# Substitutions in a minibinder against a Bacteroidota ATPase

The target is an ATPase from Bacteroidota, possibly a single domain of it.

Target sequence: MGKVIRKQIDVDLSSEQAFNAFISELALWWPKAYTWSKDKLVEISIHPIPGGHCTEKGPNDFRCDWGTVSAVKHGEYITVMWQISPFRVPEPDPDKASEVTIGFRTITDGQTRIELRHDHFENHGEGYEKYSDAMDGEQGWDYLLACFAKHARSGSGITAEVKS

Starting binder sequence: MVTKKFYDFDGNEKLKIEVELKEGEDLNSHSDEAYEKLLKVQKKTGDNSYKVLAYDEDGNYIGQYPYTVLTDDEFFI

In silico complex, binder last:
């Protein structure tokens, strides 16, 4: 019954490069304002194996898991249980998670279409409709994918960008 | 009864409350009391995100989670 969010962008990377940049370089392109730790973020990561955790680390040993990888095929797709409630609090019960799938489809040599699907918001319970509307809006996945597209155009691995 | 202490990410305690976890409620269940009190803190400081540490009745640490004061549906994580 809930909304299914579908977004796509094209990047001038192979599917393997795009997958690596999207997943392994998450901390380089994910905006810090879209974290609990904000400017004090220490790490945000996805461990790309089935059962792997999606984790935020911040100051003073702050750590939380915000998702779990349910399926992955390197260079092709990854599916994550999105375990952040409508109140923006981690929810470890997988039956209450929405689902994000990111597919990496080769268009031509060196160019990849990234296809994002976020569905099952109703699993979150109360508040899920406003949550899905927000994620479907200009400040949700549209903004996040624009951040990634910028990262992809600049080449991956701007590792010395900020040391503060 | 569970004691919850809310810290900003500079390590400053901003709120302490005691809540009864009802049957079926998780540690991180929503609390109107916490929201209302932290909204006042957010209006004074500008910080809308906190680290929560939780303790049982005997003072034993039992968990942590982040908390966000949502005042606009466009705030995420």
């Amino acid at each position: 019954m809930g909304k299914v969010i579908r977004k796509q962008i094209d990047v001038d990377l192979s599917s393997e490069q795009a997958f690596n940049a999207f997943i392994s370089e998450l901390a380089l392109w994910w905006p810090k304002a879209y974290t609990w730790s904000k400017d004090k973020l220490v790490e945000i990561s996805i461990h790309p194996i089935p059962g792997g955790h999606c984790t935020e680390k911040g100051p003073n040993d702050f750590r939380c898991d915000w998702g779990t990888v349910s399926a992955v095929k390197h260079g092709e797709y990854i599916t994550v249980m999105w375990q952040i409630s409508p109140f923006r609090v981690p929810e470890p019960d997988p039956d209450k998670a929405s689902e994000v799938t990111i597919g990496f489809r080769t268009i031509t040599d060196g160019q990849t279409r990234i296809e994002l699907r976020h569905d099952h918001f109703e699993n979150h319970g109360e508040g899920y409709e406003k949550y899905s509307d927000a994620m479907d809006g200009e400040q949700g996945w549209d903004y996040l994918l624009a951040c990634f597209a910028k990262h992809a155009r600049s080449g991956s691995g701007i590792t010395a960008e900020v040391k503060s | 009864m569970v004691t919850k202490k809310f810290y900003d990410f500079d390590g400053n305690e901003k709120l302490k409350i005691e809540v009864e976890l009802k049957e079926g409620e998780d540690l991180n269940s929503h609390s109107d009391e916490a929201y209302e009190k932290l909204l006042k803190v957010q209006k004074k400081t500008g910080d809308n995100s906190y680290k929560v540490l939780a303790y049982d009745e005997d003072g034993n640490y039992i968990g942590q989670y982040p908390y966000t004061v949502l005042t606009d549906d466009e705030f995420f994580i």

All structures and binding outcomes here are computational predictions, not experimental measurements.

## 1. F9D+I77V

If F9D+I77V were made, predicted binding would be far weaker than for the starting design, which remains the running best. Originally, binder Phe9 rests against target Trp36, Ser37, Pro59 and Phe62, while the binder's terminal Ile77 sits among largely hydrophobic target residues, including Tyr34, Trp36 and Ile84. The mutant cannot be placed reliably on the target. A charge in the first patch and a shorter side chain in the second could both be costly, but their effects cannot be separated.

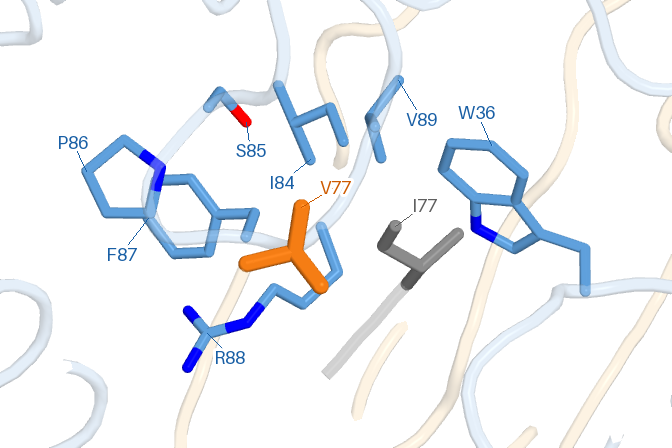
I77V, overlaid on the earlier pose near target Trp36, Ile84 and Arg88, with the old side chain gray, the new one orange and target residues blue. In every panel, a dashed line is a polar contact in that particular model; the text goes by what most predictions agree on, which may be fewer bonds.

## 2. L53K+T68V

Should L53K+T68V be adopted, the target is expected to be held more weakly. Binder position 53, in the third strand, makes no lasting target contact as either residue. In the fourth strand, binder Thr68 hydrogen-bonds to target Trp36 and lies against target Arg88. Valine has a similar shape but no hydroxyl, and keeps only the Arg88 contact. The missing bond is a plausible cause, although Lys53 could also disturb the binder's fold.

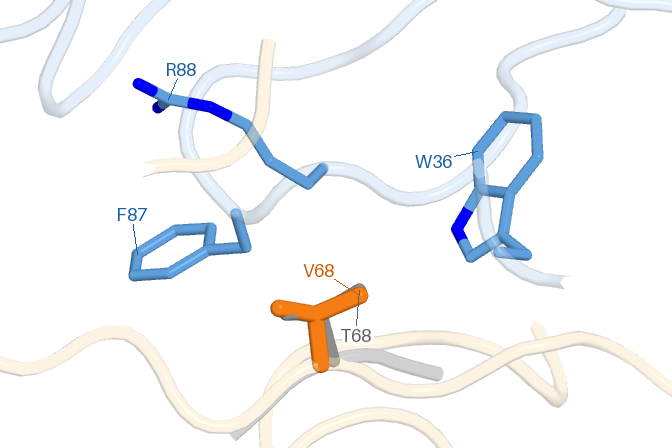
T68V beside target Trp36, Phe87 and Arg88.

## 3. F9M

The predicted effect of F9M on binding is unfavorable. Methionine in this binder loop still reaches target Pro59 but gives up Trp36, Ser37 and Phe62. Hydrophobicity alone seems insufficient, perhaps because a flexible chain cannot match a flat ring against two aromatic neighbors.

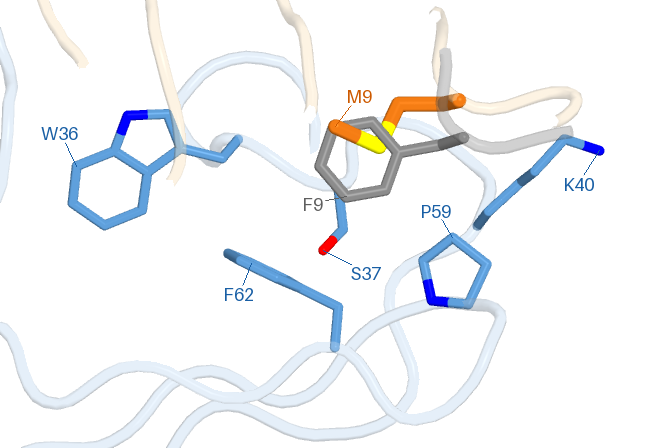
F9M among target Trp36, Ser37, Pro59 and Phe62.

## 4. N28K+F76I

The modelled interface of N28K+F76I is worse than that of the running best. Both substitutions lie in binder loops. Lys28 stays against target Val89 but lacks the hydrogen bond from Asn28 to the backbone of target Pro90. Binder Phe76 spans target Tyr34, Met135, Gln139 and Gly140, whereas the smaller isoleucine reaches only Tyr34. Elsewhere, binder Phe9 gains target Lys40 and binder Ile77 loses target Ile84. Either substitution could account for the decline.

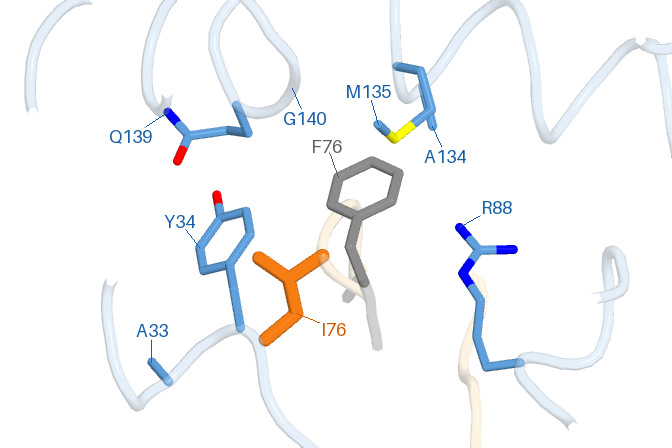
F76I near target Tyr34, Met135, Gln139 and Gly140.

## 5. S49A

S49A leaves predicted affinity about the same, and is not carried forward. Binder Ser49, in the third strand, touches target Trp36 and hydrogen-bonds to its backbone. Alanine keeps the packing without the bond, which suggests that this bond contributes little in the starting design.

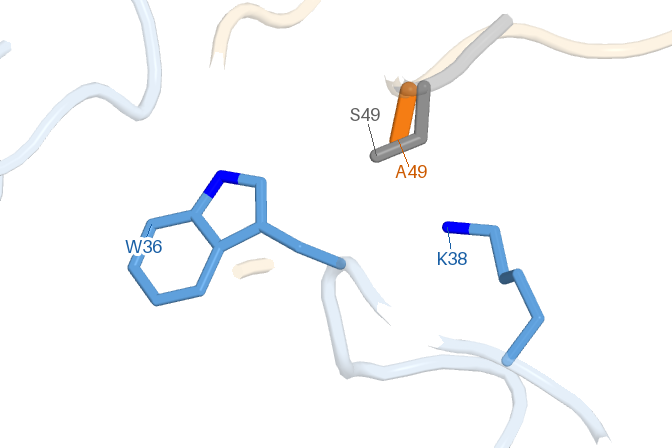
S49A beside target Trp36 and Lys38.

## 6. H30L+K51P

Against the target, H30L+K51P is predicted to perform worse than the running best. Replacing His30 in a binder loop removes its contact with target Phe87. Binder Pro51 still meets target Phe62, but loses the hydrogen bond from Lys51 to the backbone of target Asn60. Proline also lacks a backbone NH and may strain the third strand. New hydrogen bonds, from binder Phe9 to target Asn60 and binder Gln64 to target Arg63, apparently do not compensate.

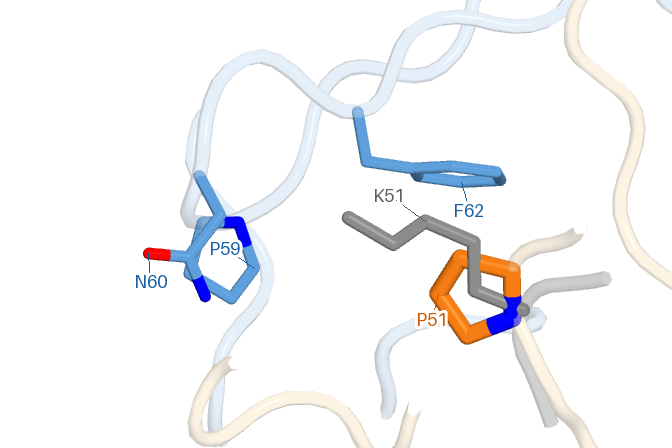
K51P beside target Pro59, Asn60 and Phe62.

## 7. K51Q

If K51Q were made, predicted binding would improve, and this mutant becomes the running best. Like lysine, glutamine hydrogen-bonds to the backbone of target Asn60 and lies against target Phe62. It removes a positive charge while keeping a long polar side chain, but the unchanged contacts do not explain the gain.

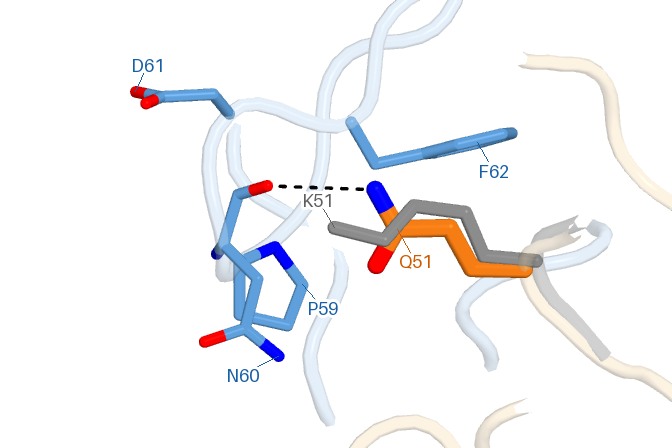
K51Q near target Asn60, Asp61 and Phe62.

## 8. F9V

Should F9V be adopted, the target is expected to be held far more weakly. In the running best, binder Phe9 touches target Trp36, Ser37, Lys40, Pro59 and Phe62; valine retains only Ser37 and Lys40. Binder Gln51 and Gln64 also lose their hydrogen bonds to the target backbone at Asn60 and Asp61. The ring may therefore help seat the neighboring strands as well as fill its own site.

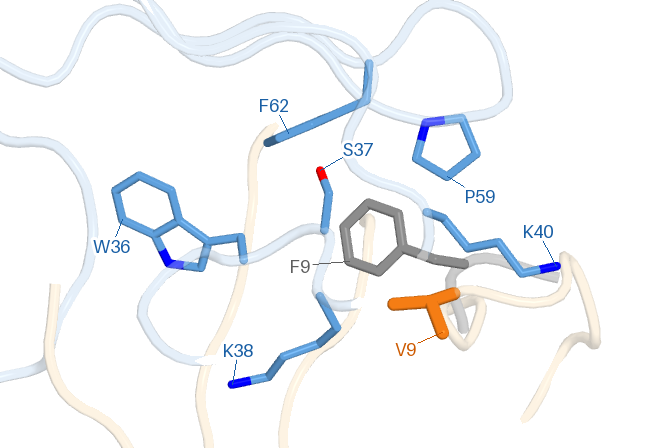
F9V among target Trp36, Ser37, Lys40, Pro59 and Phe62.

## 9. S49T

The computed effect of S49T on binding is favorable, and it joins K51Q in the running best. Threonine preserves both the packing against target Trp36 and the hydrogen bond to its backbone, while binder Phe75 gains a contact with target Ala134. Since the local contacts are unchanged, the benefit may come from threonine's preference for strands.

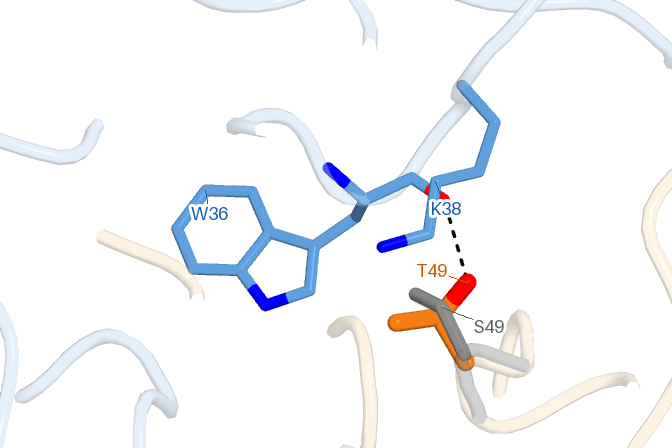
S49T beside target Trp36 and Lys38.

## 10. L70P

The modelled interface of L70P is far worse than that of the running best. Leu70, in the binder's terminal loop, leans on target Arg88, whereas proline finds no stable partner. Further along, binder Phe75 trades target Ala134 and Gln139 for Arg88, and binder Ile77 loses target Trp30. Proline's restricted backbone probably redirects the tail.

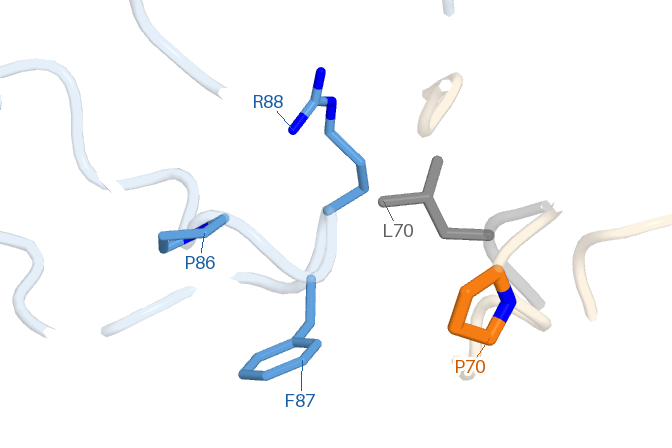
L70P near target Pro86, Phe87 and Arg88.

## 11. L70E

L70E compromises predicted affinity for the target. Although glutamate could in principle pair with target Arg88, it only grazes that residue, and binder Ile77 loses target Trp30, Trp82 and Met135. Together with the proline result, this suggests that Arg88 serves position 70 mainly as a packing surface.

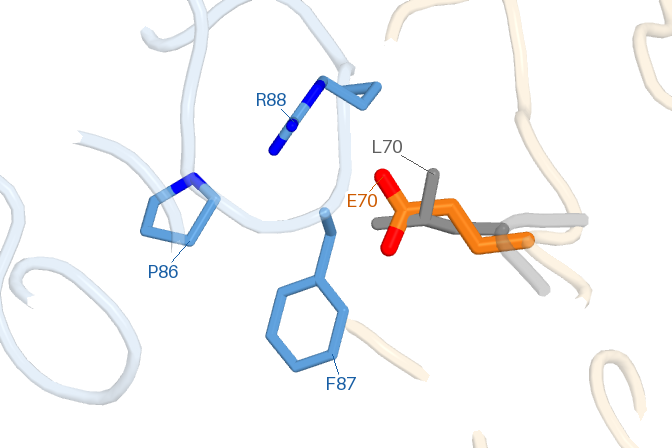
L70E near target Pro86, Phe87 and Arg88.

## 12. D26S+F75V

Against the target, D26S+F75V is predicted to outperform the running best, and both loop substitutions are carried forward. Binder Asp26 lies close to target Glu91; neutral serine, which only brushes it, presumably relieves the repulsion between like charges. Binder Val75 keeps target Ala134 and Gln139, gives up Tyr34 and Gly140, and hydrogen-bonds through its backbone to target Arg88. Binder Ile77 meanwhile moves from target Trp30, Trp82 and Met135 to Thr35 and Trp36. The gain could reflect charge relief, the resettled tail or both.

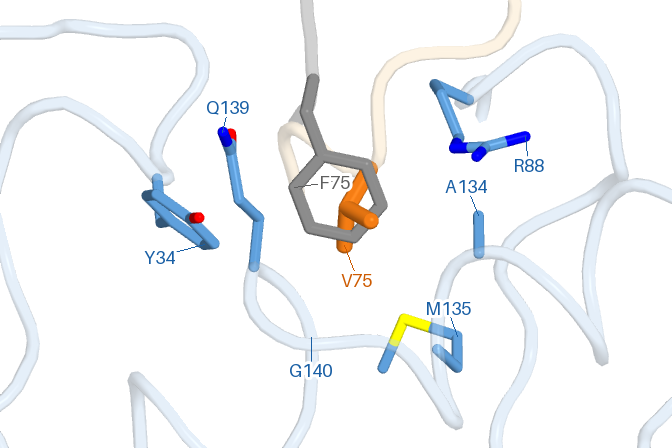
F75V among target Tyr34, Arg88, Ala134 and Gln139.

## 13. D10Y

If D10Y were made, predicted binding would be severely compromised. Asp10, in a binder loop, forms a salt bridge with target Lys40. Tyrosine still touches that lysine but offers no opposing charge, and binder Thr49 loses its contact with target Lys38. The charge pair appears to matter more than added bulk.

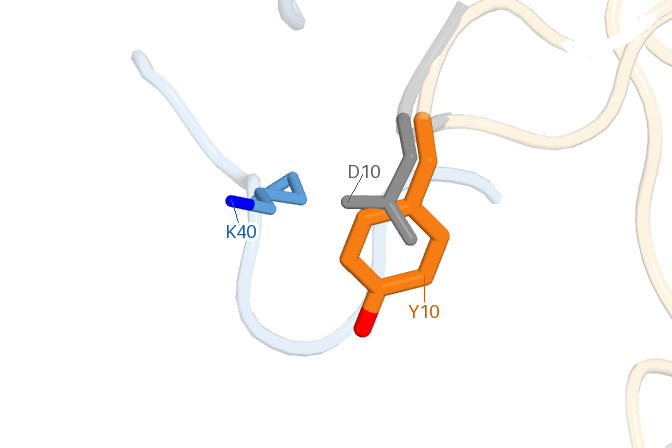
D10Y beside target Lys40.

## 14. T49I+D73S

Should T49I+D73S be adopted, the target is expected to be held much more weakly. Binder Ile49 still touches target Trp36 but loses the bond to its backbone and the contact with target Lys38. Binder Asn48 also loses its hydrogen bond to Lys38, while binder Phe9 and Leu70 gain target Asn60 and Phe87, respectively.

Because alanine is tolerated at position 49 in the starting design, isoleucine's bulk is a likelier cause than the missing hydroxyl alone. Binder loop position 73 has no persistent target contact before or after, but an indirect effect remains possible.

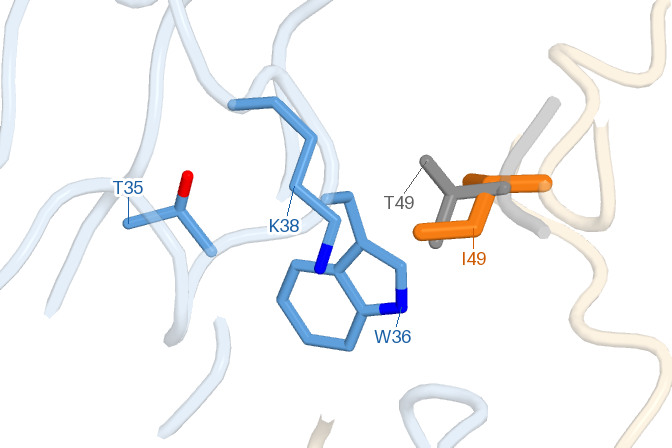
T49I near target Thr35, Trp36 and Lys38.

## 15. F9L

The predicted effect of F9L on binding is strongly unfavorable. Leucine touches target Ser37, Lys40 and Pro59 and makes a backbone hydrogen bond to Asn60, but loses the target's aromatic Trp36 and Phe62. Binder Gln51 and Gln64 rearrange their hydrogen bonds, and binder Asn48 releases target Lys38. Methionine and valine forfeit the same aromatic pair, which points to a need for the ring.

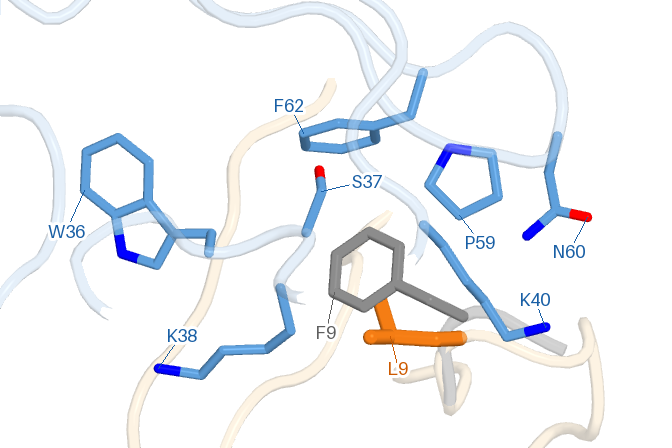
F9L among target Trp36, Lys40, Pro59, Asn60 and Phe62.

## The resulting design and the target's preferences

The best design overall carries D26S+S49T+K51Q+F75V. Its interface is modelled with confidence, and its predicted binding is far better than that of the starting design.

Final binder sequence: MVTKKFYDFDGNEKLKIEVELKEGESLNSHSDEAYEKLLKVQKKTGDNTYQVLAYDEDGNYIGQYPYTVLTDDEVFI

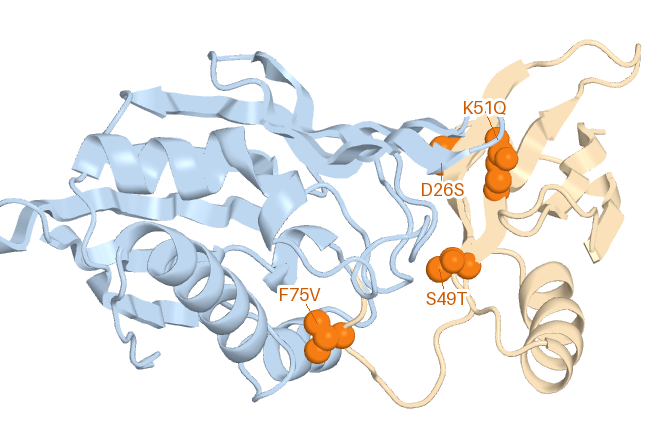
The final complex, with the target pale blue, the binder pale orange and side chains that differ from the start as orange spheres.

The predictions favor an interface built around target Trp36 and Phe62. Binder Phe9 touches both, as does the untested Pro66, and every mutant replacing Phe9 fares worse. Around this center, they favor an acidic residue at binder position 10 for target Lys40, a compact threonine at 49 for target Trp36 and Lys38, and glutamine at 51 for target Asn60 and Phe62. Leucine at 70 supplies nonpolar packing against target Arg88.

Evidence from paired substitutions is less certain. It supports a neutral residue at binder position 26, near target Glu91, together with valine at 75. It also favors keeping the hydrogen bonds of binder Asn28 and Thr68 and the packing of binder His30, Phe76 and Ile77.

The predictions disfavor nonaromatic residues at binder position 9, loss of the charge at 10, and proline or glutamate at 70. More tentatively, they argue against proline at 51 and a bulky hydrophobic side chain at 49.